User: A phenylalanine sits in a loop of my target, transcription factor Pcc1 from Acetobacteraceae, between a helix and a strand. What does a nanobody need to bind there?

Target: MSEQFAPVEFHCVVEASPGALSRVLEPLAKRDLVPDTVRATREGATLRVSLTVLRMPVEMIHLVEGNIGQIFGVLRQETTLLAQRRAAA

Starting nanobody: EVQLVESGGGVVQPGGSLRLSCAASGFTGNTIQYNWYRQAAGIERELIASINTDGSTKYADSVKGRFTISRDNSENTMYLQMNSLRAEDTGLYYCVKLIRVPYPGTRSVSENHWGQGTLVTVSS

Computed backbone of the complex, before any changes:
């Protein structure tokens, strides 16, 4: 059976506004996904947000990535597949 | 080489109109979003208009109803139609393109690319 899940971090920097954090979270909420971690830091006029989903449905990664990229005021985004590495030699 | 070149700025009276153009060249990544920003002297830049690849648009309240962002079918040229201009619209207008850049391995990165700006002056 092929794997359907992967650990993923969604990171973005957006123009700060009262609804900005909610708009970054909405793509997960729409898909009934609860992030394992949420970190948000105001940096002057911008907001830096990091969301981690440890069991992210692989087929949905590009959808969430696309939704975040369409946010009014997105300045940068980075999507990372987190490696669940085990010790090797 | 990637470039964004704005044009169409100039001097106009209050109530007048201008149309800004932004020509993109050299980009090989996937465009996610086009934006217009503006900056008046001594203040922080303001995001005023955005158009996504699906054609959906959003505007800052300060320009809603007066400005219209659009793009051509090739996605190489973006426009900002500015109507009912006011003195407070004076500033340097930047075309900004959000591009998904291919990244090897396990990462995907998108970053904004900025033009040099075109000056709009609204004065009576």
């Amino acid at each position: 059976m092929s794997e359907q899940f992967a650990p993923v971090e969604f990171h973005c920097v957006v123009e700060a506004s009262p609804g900005a954090l909610s708009r970054v979270l909405e793509p997960l909420a729409k898909r009934d996904l609860v992030p394992d971690t949420v970190r948000a830091t105001r940096e002057g006029a911008t907001l830096r947000v990091s969301l981690t989903v440890l069991r992210m449905p692989v087929e949905m990664i590009h959808l969430v990535e696309g939704n975040i990229g369409q946010i009014f005021g997105v300045l940068r985004q980075e999507t990372t597949l987190l490696a669940q590495r085990r010790a090797a030699a | 080489e990637v470039q964004l070149v704005e044009s169409g700025g100039g001097v106009v009276q209050p109530g007048g109109s201008l149309r800004l153009s932004c020509a993109a060249s050299g980009f090989t990544g996937n465009t996610i979003q086009y934006n217009w920003y503006r900056q008046a002297a001594g203040i922080e830049r303001e995001l005023i208009a955005s158009i996504n690849t699906d054609g959906s648009t959003k505007y800052a309240d300060s320009v809603k109803g007066r400005f219209t962002i659009s793009r051509d079918n090739s996605e190489n040229t973006m426009y900002l139609q500015m109507n009912s201009l006011r003195a407070e619209d004076t500033g340097l207008y930047y075309c900004v393109k959000l591009i998904r850049v291919p990244y090897p391995g396990t990462r995907s990165v998108s970053e904004n690319h900025w033009g040099q700006g075109t000056l709009v002056t609204v004065s009576s």

Reply: That residue is Phe72, and the nanobody's Leu47, Ser50 and Lys58 gather around it. CDR1 meets the target's helix, while CDR3 pairs with the strand from Leu75 to Leu81. All structures here are modelled, and binding effects are predicted from them rather than measured. Numbering is sequential along each chain, and each mutant is compared with the template, the best design so far.

User: What affinity change is expected for Q33D in CDR1?

Reply: A large predicted decrease. Gln33 hydrogen-bonds to the backbone of target Gln70 and Ile71, and the mutant has no reliable pose. Aspartate is shorter and cannot donate hydrogen bonds, which may explain the loss.

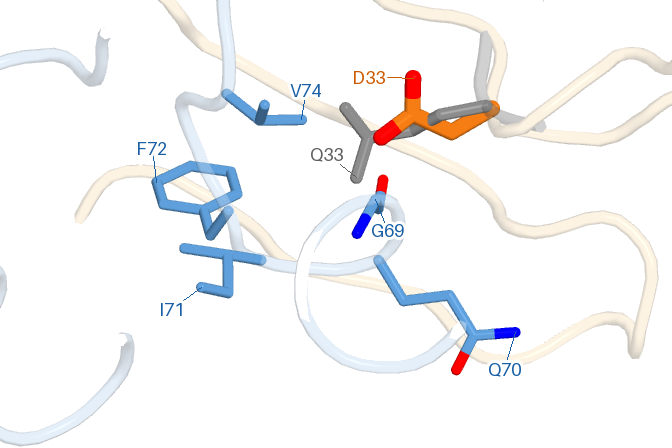
Q33D overlaid on the template's pose near target Gln70 and Ile71, with the old side chain gray, the new one orange and target residues blue. Each close-up shows one of several predicted models, with close polar atoms joined by dashes; the discussion ignores those that don't recur across predictions.

User: How does N112F in CDR3 compare with the template?

Reply: It is predicted to fall far short. Asn112 hydrogen-bonds to the backbone of target Val74 and Leu75. The mutant cannot be placed confidently, perhaps because a bulky ring replaces the bonding amide.

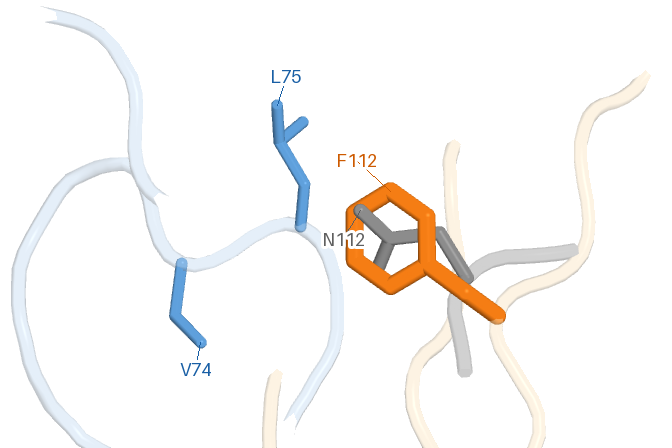
N112F overlaid on the template's pose, with target Val74 and Leu75.

User: Is K58V in CDR2 an upgrade or a downgrade?

Reply: A steep predicted downgrade. Lys58 lies against target Phe72, which valine may be too short to cover in the same way. The mutant's pose is uncertain.

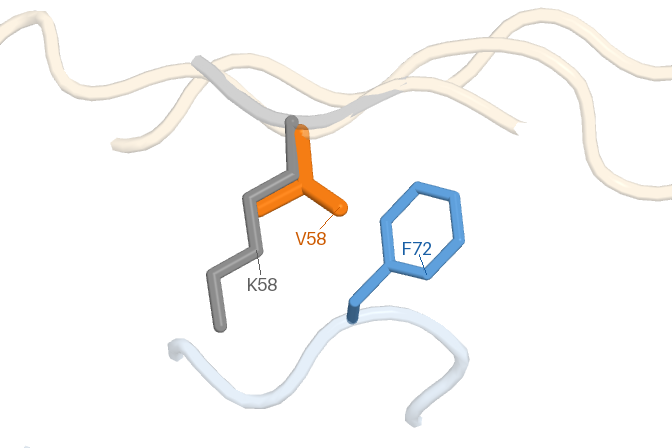
K58V overlaid on the template's pose, with target Phe72.

User: Describe the binding consequence of V109H in CDR3 briefly.

Reply: Sharp predicted decline. Val109 rests against target Glu78, and histidine yields no dependable pose. Valine's compact, strand-favoring shape probably suits this paired stretch.

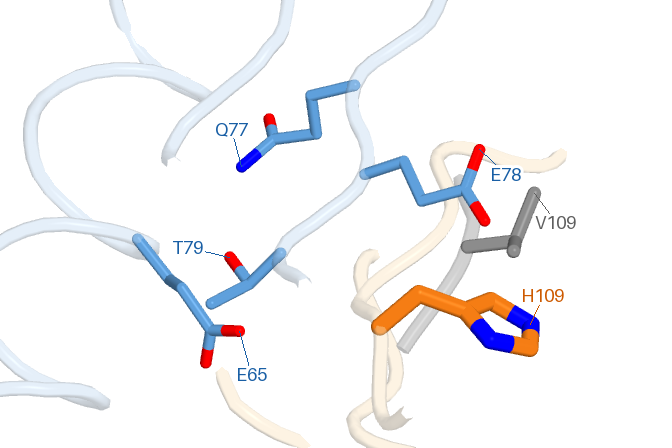
V109H beside target Gln77, Glu78 and Thr79.

User: Should Y59R in CDR2 be avoided?

Reply: Not necessarily; it is predicted to be about neutral. Tyrosine and arginine both only graze target Phe72, so little changes at the interface. The template keeps Tyr59.

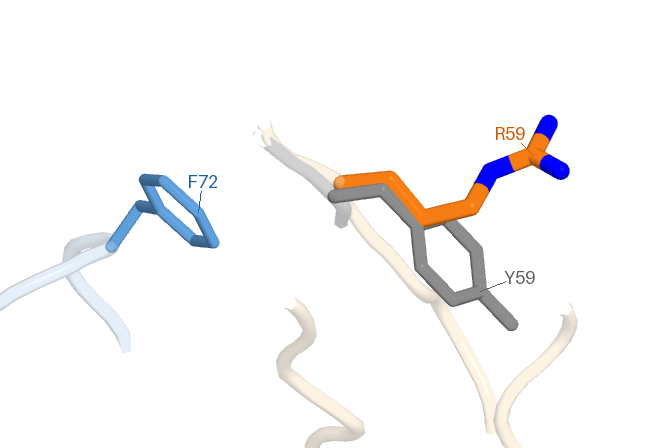
Y59R beside target Phe72.

User: What should happen to affinity with R100L in CDR3?

Reply: A large drop is expected. Arg100 lies against Glu65 on the target's helix, whereas the leucine mutant finds no convincing pose. Losing the positive charge beside that carboxylate is a plausible cause.

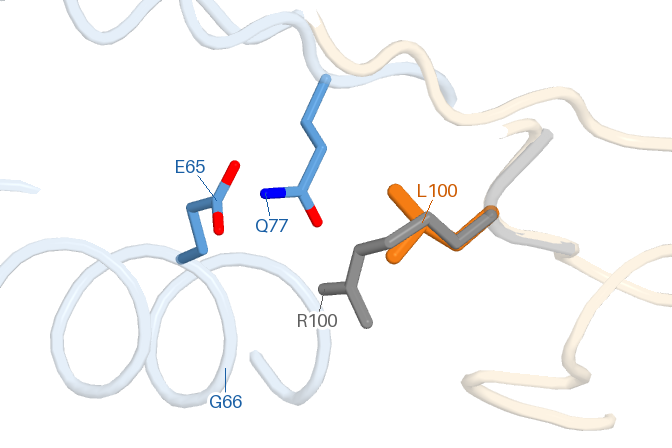
R100L near target Glu65, Gly66 and Gln77.

User: How does R100W measure up against the template?

Reply: Far below it in predicted affinity, again without a trustworthy pose. Bulk apparently cannot replace arginine's charge and flexibility beside target Glu65.

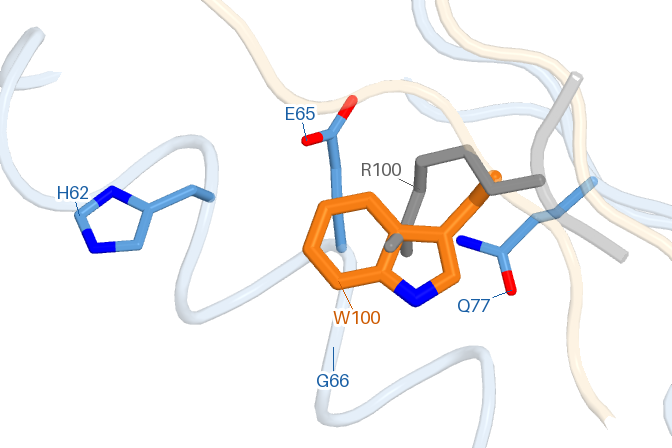
R100W near target His62, Glu65, Gly66 and Gln77.

User: Is V109I a step up or down?

Reply: A predicted step down. Isoleucine keeps valine's branching and adds a carbon, yet the pose becomes uncertain. The fit against target Glu78 may be sensitive to size.

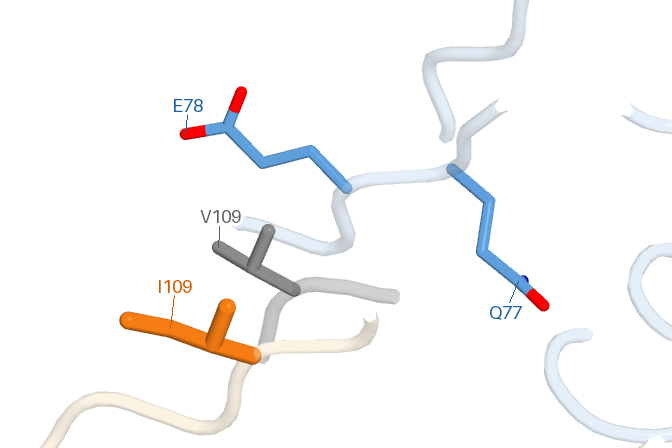
V109I overlaid on the template's pose, with target Gln77 and Glu78.

User: Sum up the effect of R107S in CDR3.

Reply: Predicted decline. Arg107 lies along target Glu78 and forms a salt bridge with it. Serine has neither the reach nor the charge for that, which may be why its pose is unresolved.

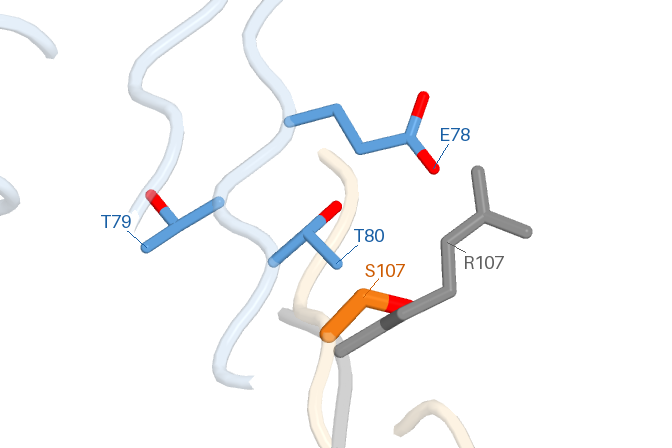
R107S beside target Glu78, Thr79 and Thr80.

User: Is N52D in CDR2 an edit to avoid?

Reply: Yes, predicted binding drops sharply. Asn52 touches target Gln70, and the mutant has no clear placement. Aspartate is nearly the same shape, so the added charge or lost hydrogen-bond donor is the likelier cause.

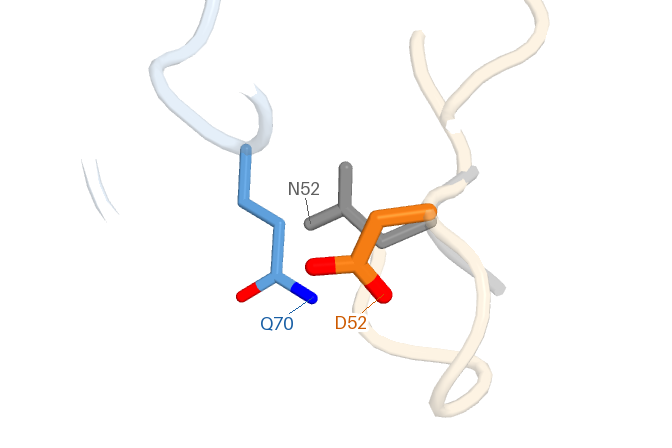
N52D overlaid on the template's pose, with target Gln70.

User: What is the expected affinity change for I32Y in CDR1?

Reply: A predicted increase. Ile32 touches target Gly69, while Tyr32 also covers Gly66. Glycines leave a flat patch on a helix, which probably suits an aromatic ring. Although the nanobody's Tyr37 stops packing against target Glu15, I32Y joins the template.

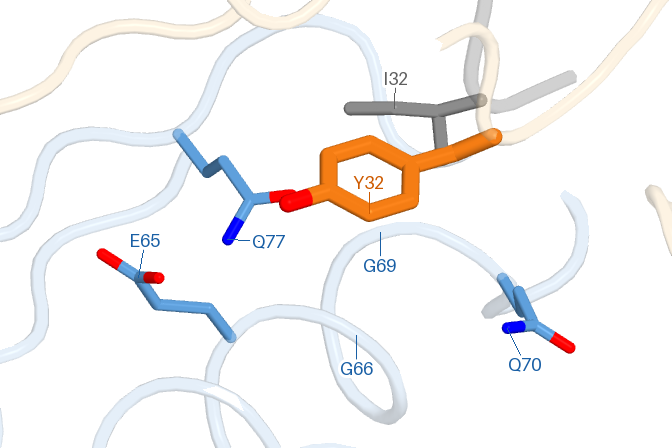
I32Y beside target Glu65, Gly66, Gly69 and Gln70.

User: How does L98F in CDR3 compare with this template?

Reply: It is predicted to outperform it by a wide margin. In this template Leu98 contacts target Gly69; Phe98 also reaches Val74, Leu75, Arg76 and Gln77, apparently filling the space between helix and strand.

Elsewhere in the nanobody, Ser110 gains a hydrogen bond to target Gln77, Tyr37 loses its bond to target Glu15, and Asn112 gives up packing and a hydrogen bond with target Leu75. L98F is carried forward.

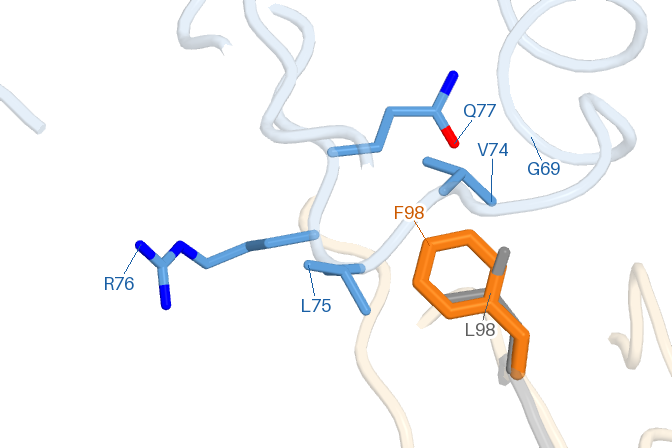
L98F among target Gly69, Val74, Leu75, Arg76 and Gln77.

User: Upgrade or downgrade for S50P in CDR2?

Reply: A large predicted downgrade. Proline touches target Phe72 as serine does, but the nanobody's Leu47 loses contact with that ring. Proline's constrained backbone may distort the surface that holds it.

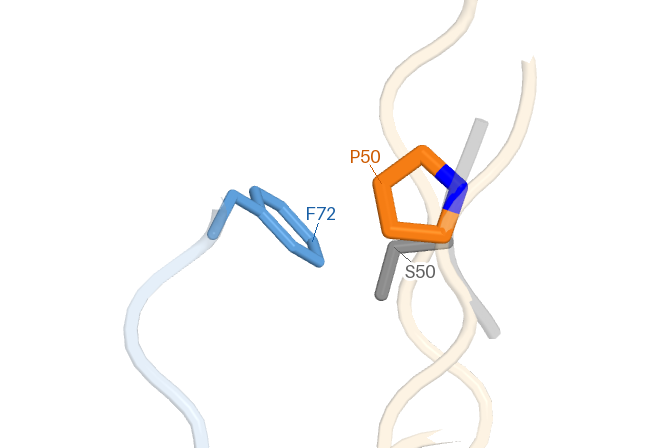
S50P beside target Phe72.

User: Give the binding consequence of K58I.

Reply: Steep predicted decline. Isoleucine keeps the contact with target Phe72, while the nanobody's Arg107 stops packing against target Glu78. These contacts hardly explain so large a loss. Together with K58V, it suggests that lysine's charge or long, unbranched chain matters.

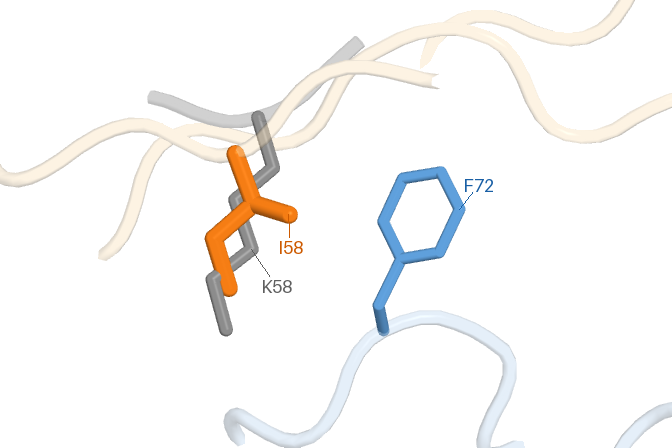
K58I beside target Phe72.

User: Should T106G in CDR3 be avoided?

Reply: No, it boosts predicted binding. Gly106 gives up threonine's packing against target Leu81 but keeps the backbone hydrogen bond to it. The contacts do not explain the gain, though glycine may let the loop turn with less strain. T106G enters the template.

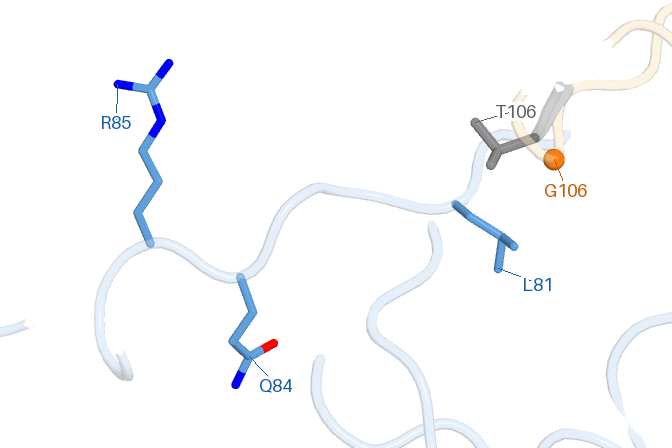
T106G near target Leu81, Gln84 and Arg85.

User: What affinity change is expected from F98D?

Reply: A large predicted decrease. Phe98 spans target Gly69 and Val74 through Gln77, whereas aspartate gives no credible pose. It probably removes that packing and puts a charge where burial is costly.

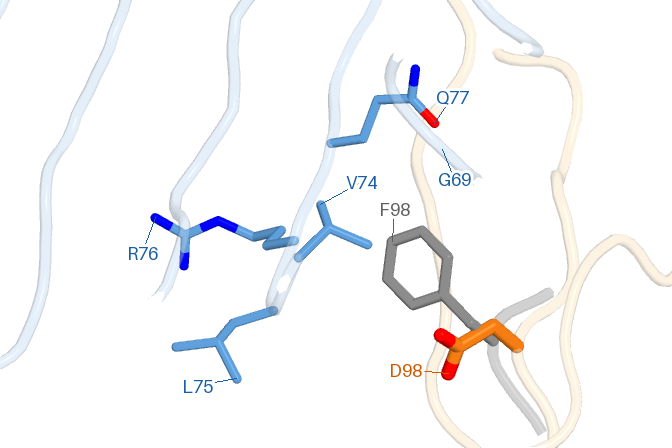
F98D overlaid on the template's pose, with target Gly69 and Val74 through Gln77.

User: Where does V109N stand against the template?

Reply: It falls short in predicted affinity. Asparagine still touches target Glu78, so the contacts alone give no reason. With histidine and isoleucine also losing, valine's combination of small size and branching seems preferred.

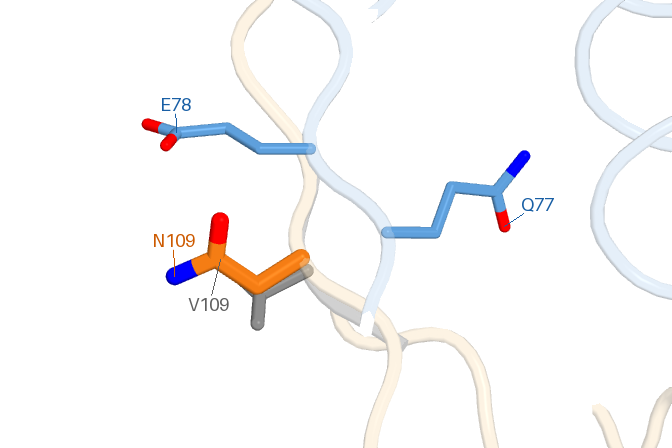
V109N beside target Gln77 and Glu78.

User: Is S110D in CDR3 an upgrade or a downgrade?

Reply: A severe predicted downgrade. Ser110 sits against target Gln77, bonding through both backbone and side chain. The mutant's placement is unreliable, possibly because aspartate crowds the strand pairing or is repelled by target Glu65.

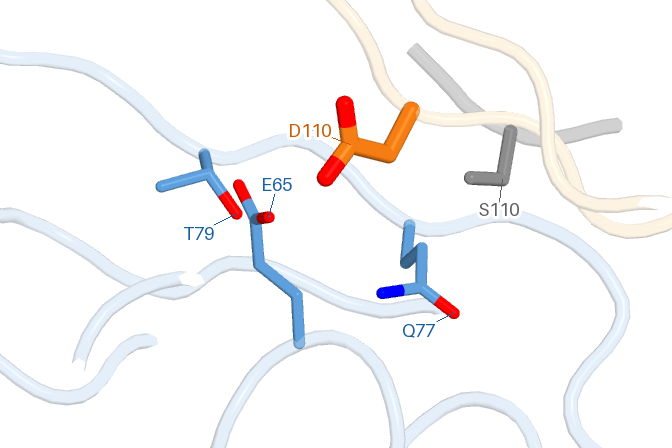
S110D near target Glu65, Gln77 and Thr79.

User: Which design ranks best overall?

Reply: The one carrying I32Y, L98F and T106G, which has a confidently modelled interface and is predicted to bind far better than the start.

Its sequence: EVQLVESGGGVVQPGGSLRLSCAASGFTGNTYQYNWYRQAAGIERELIASINTDGSTKYADSVKGRFTISRDNSENTMYLQMNSLRAEDTGLYYCVKFIRVPYPGGRSVSENHWGQGTLVTVSS

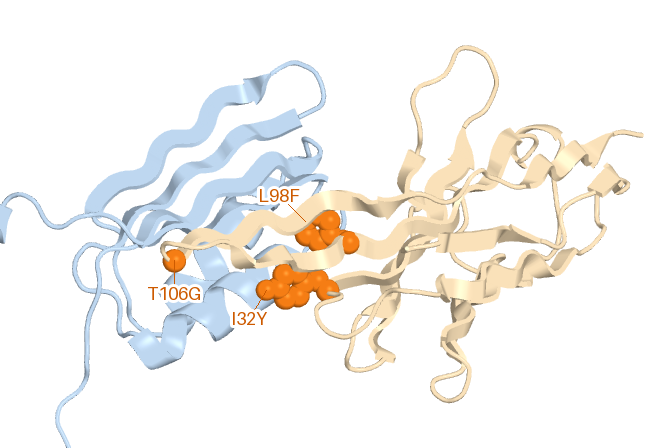
The whole final complex, with the target pale blue, the nanobody pale orange and the side chains that differ from the start as orange spheres.

User: What does this target want from a binder?

Reply: The predictions favor aromatic rings at nanobody positions 32 and 98: tyrosine over the target's helix glycines, and phenylalanine between helix and strand. They also favor a CDR3 that pairs with that strand through the backbones of Gly106, Ser108 and Ser110, with valine at 109. The nanobody's Arg100 and Arg107 supply salt bridges to target Glu65 and Glu78, and its neutral amides, Gln33 and Asn52, meet the end of the helix. Its Leu47, Ser50 and Lys58 surround target Phe72.

The predictions disfavor aspartate at nanobody positions 33, 52, 98 and 110, proline at 50, valine or isoleucine at 58, and phenylalanine in place of Asn112. Every tested replacement of Arg100, Arg107 or Val109 also lowers predicted binding, whereas position 59, at the rim, tolerates arginine.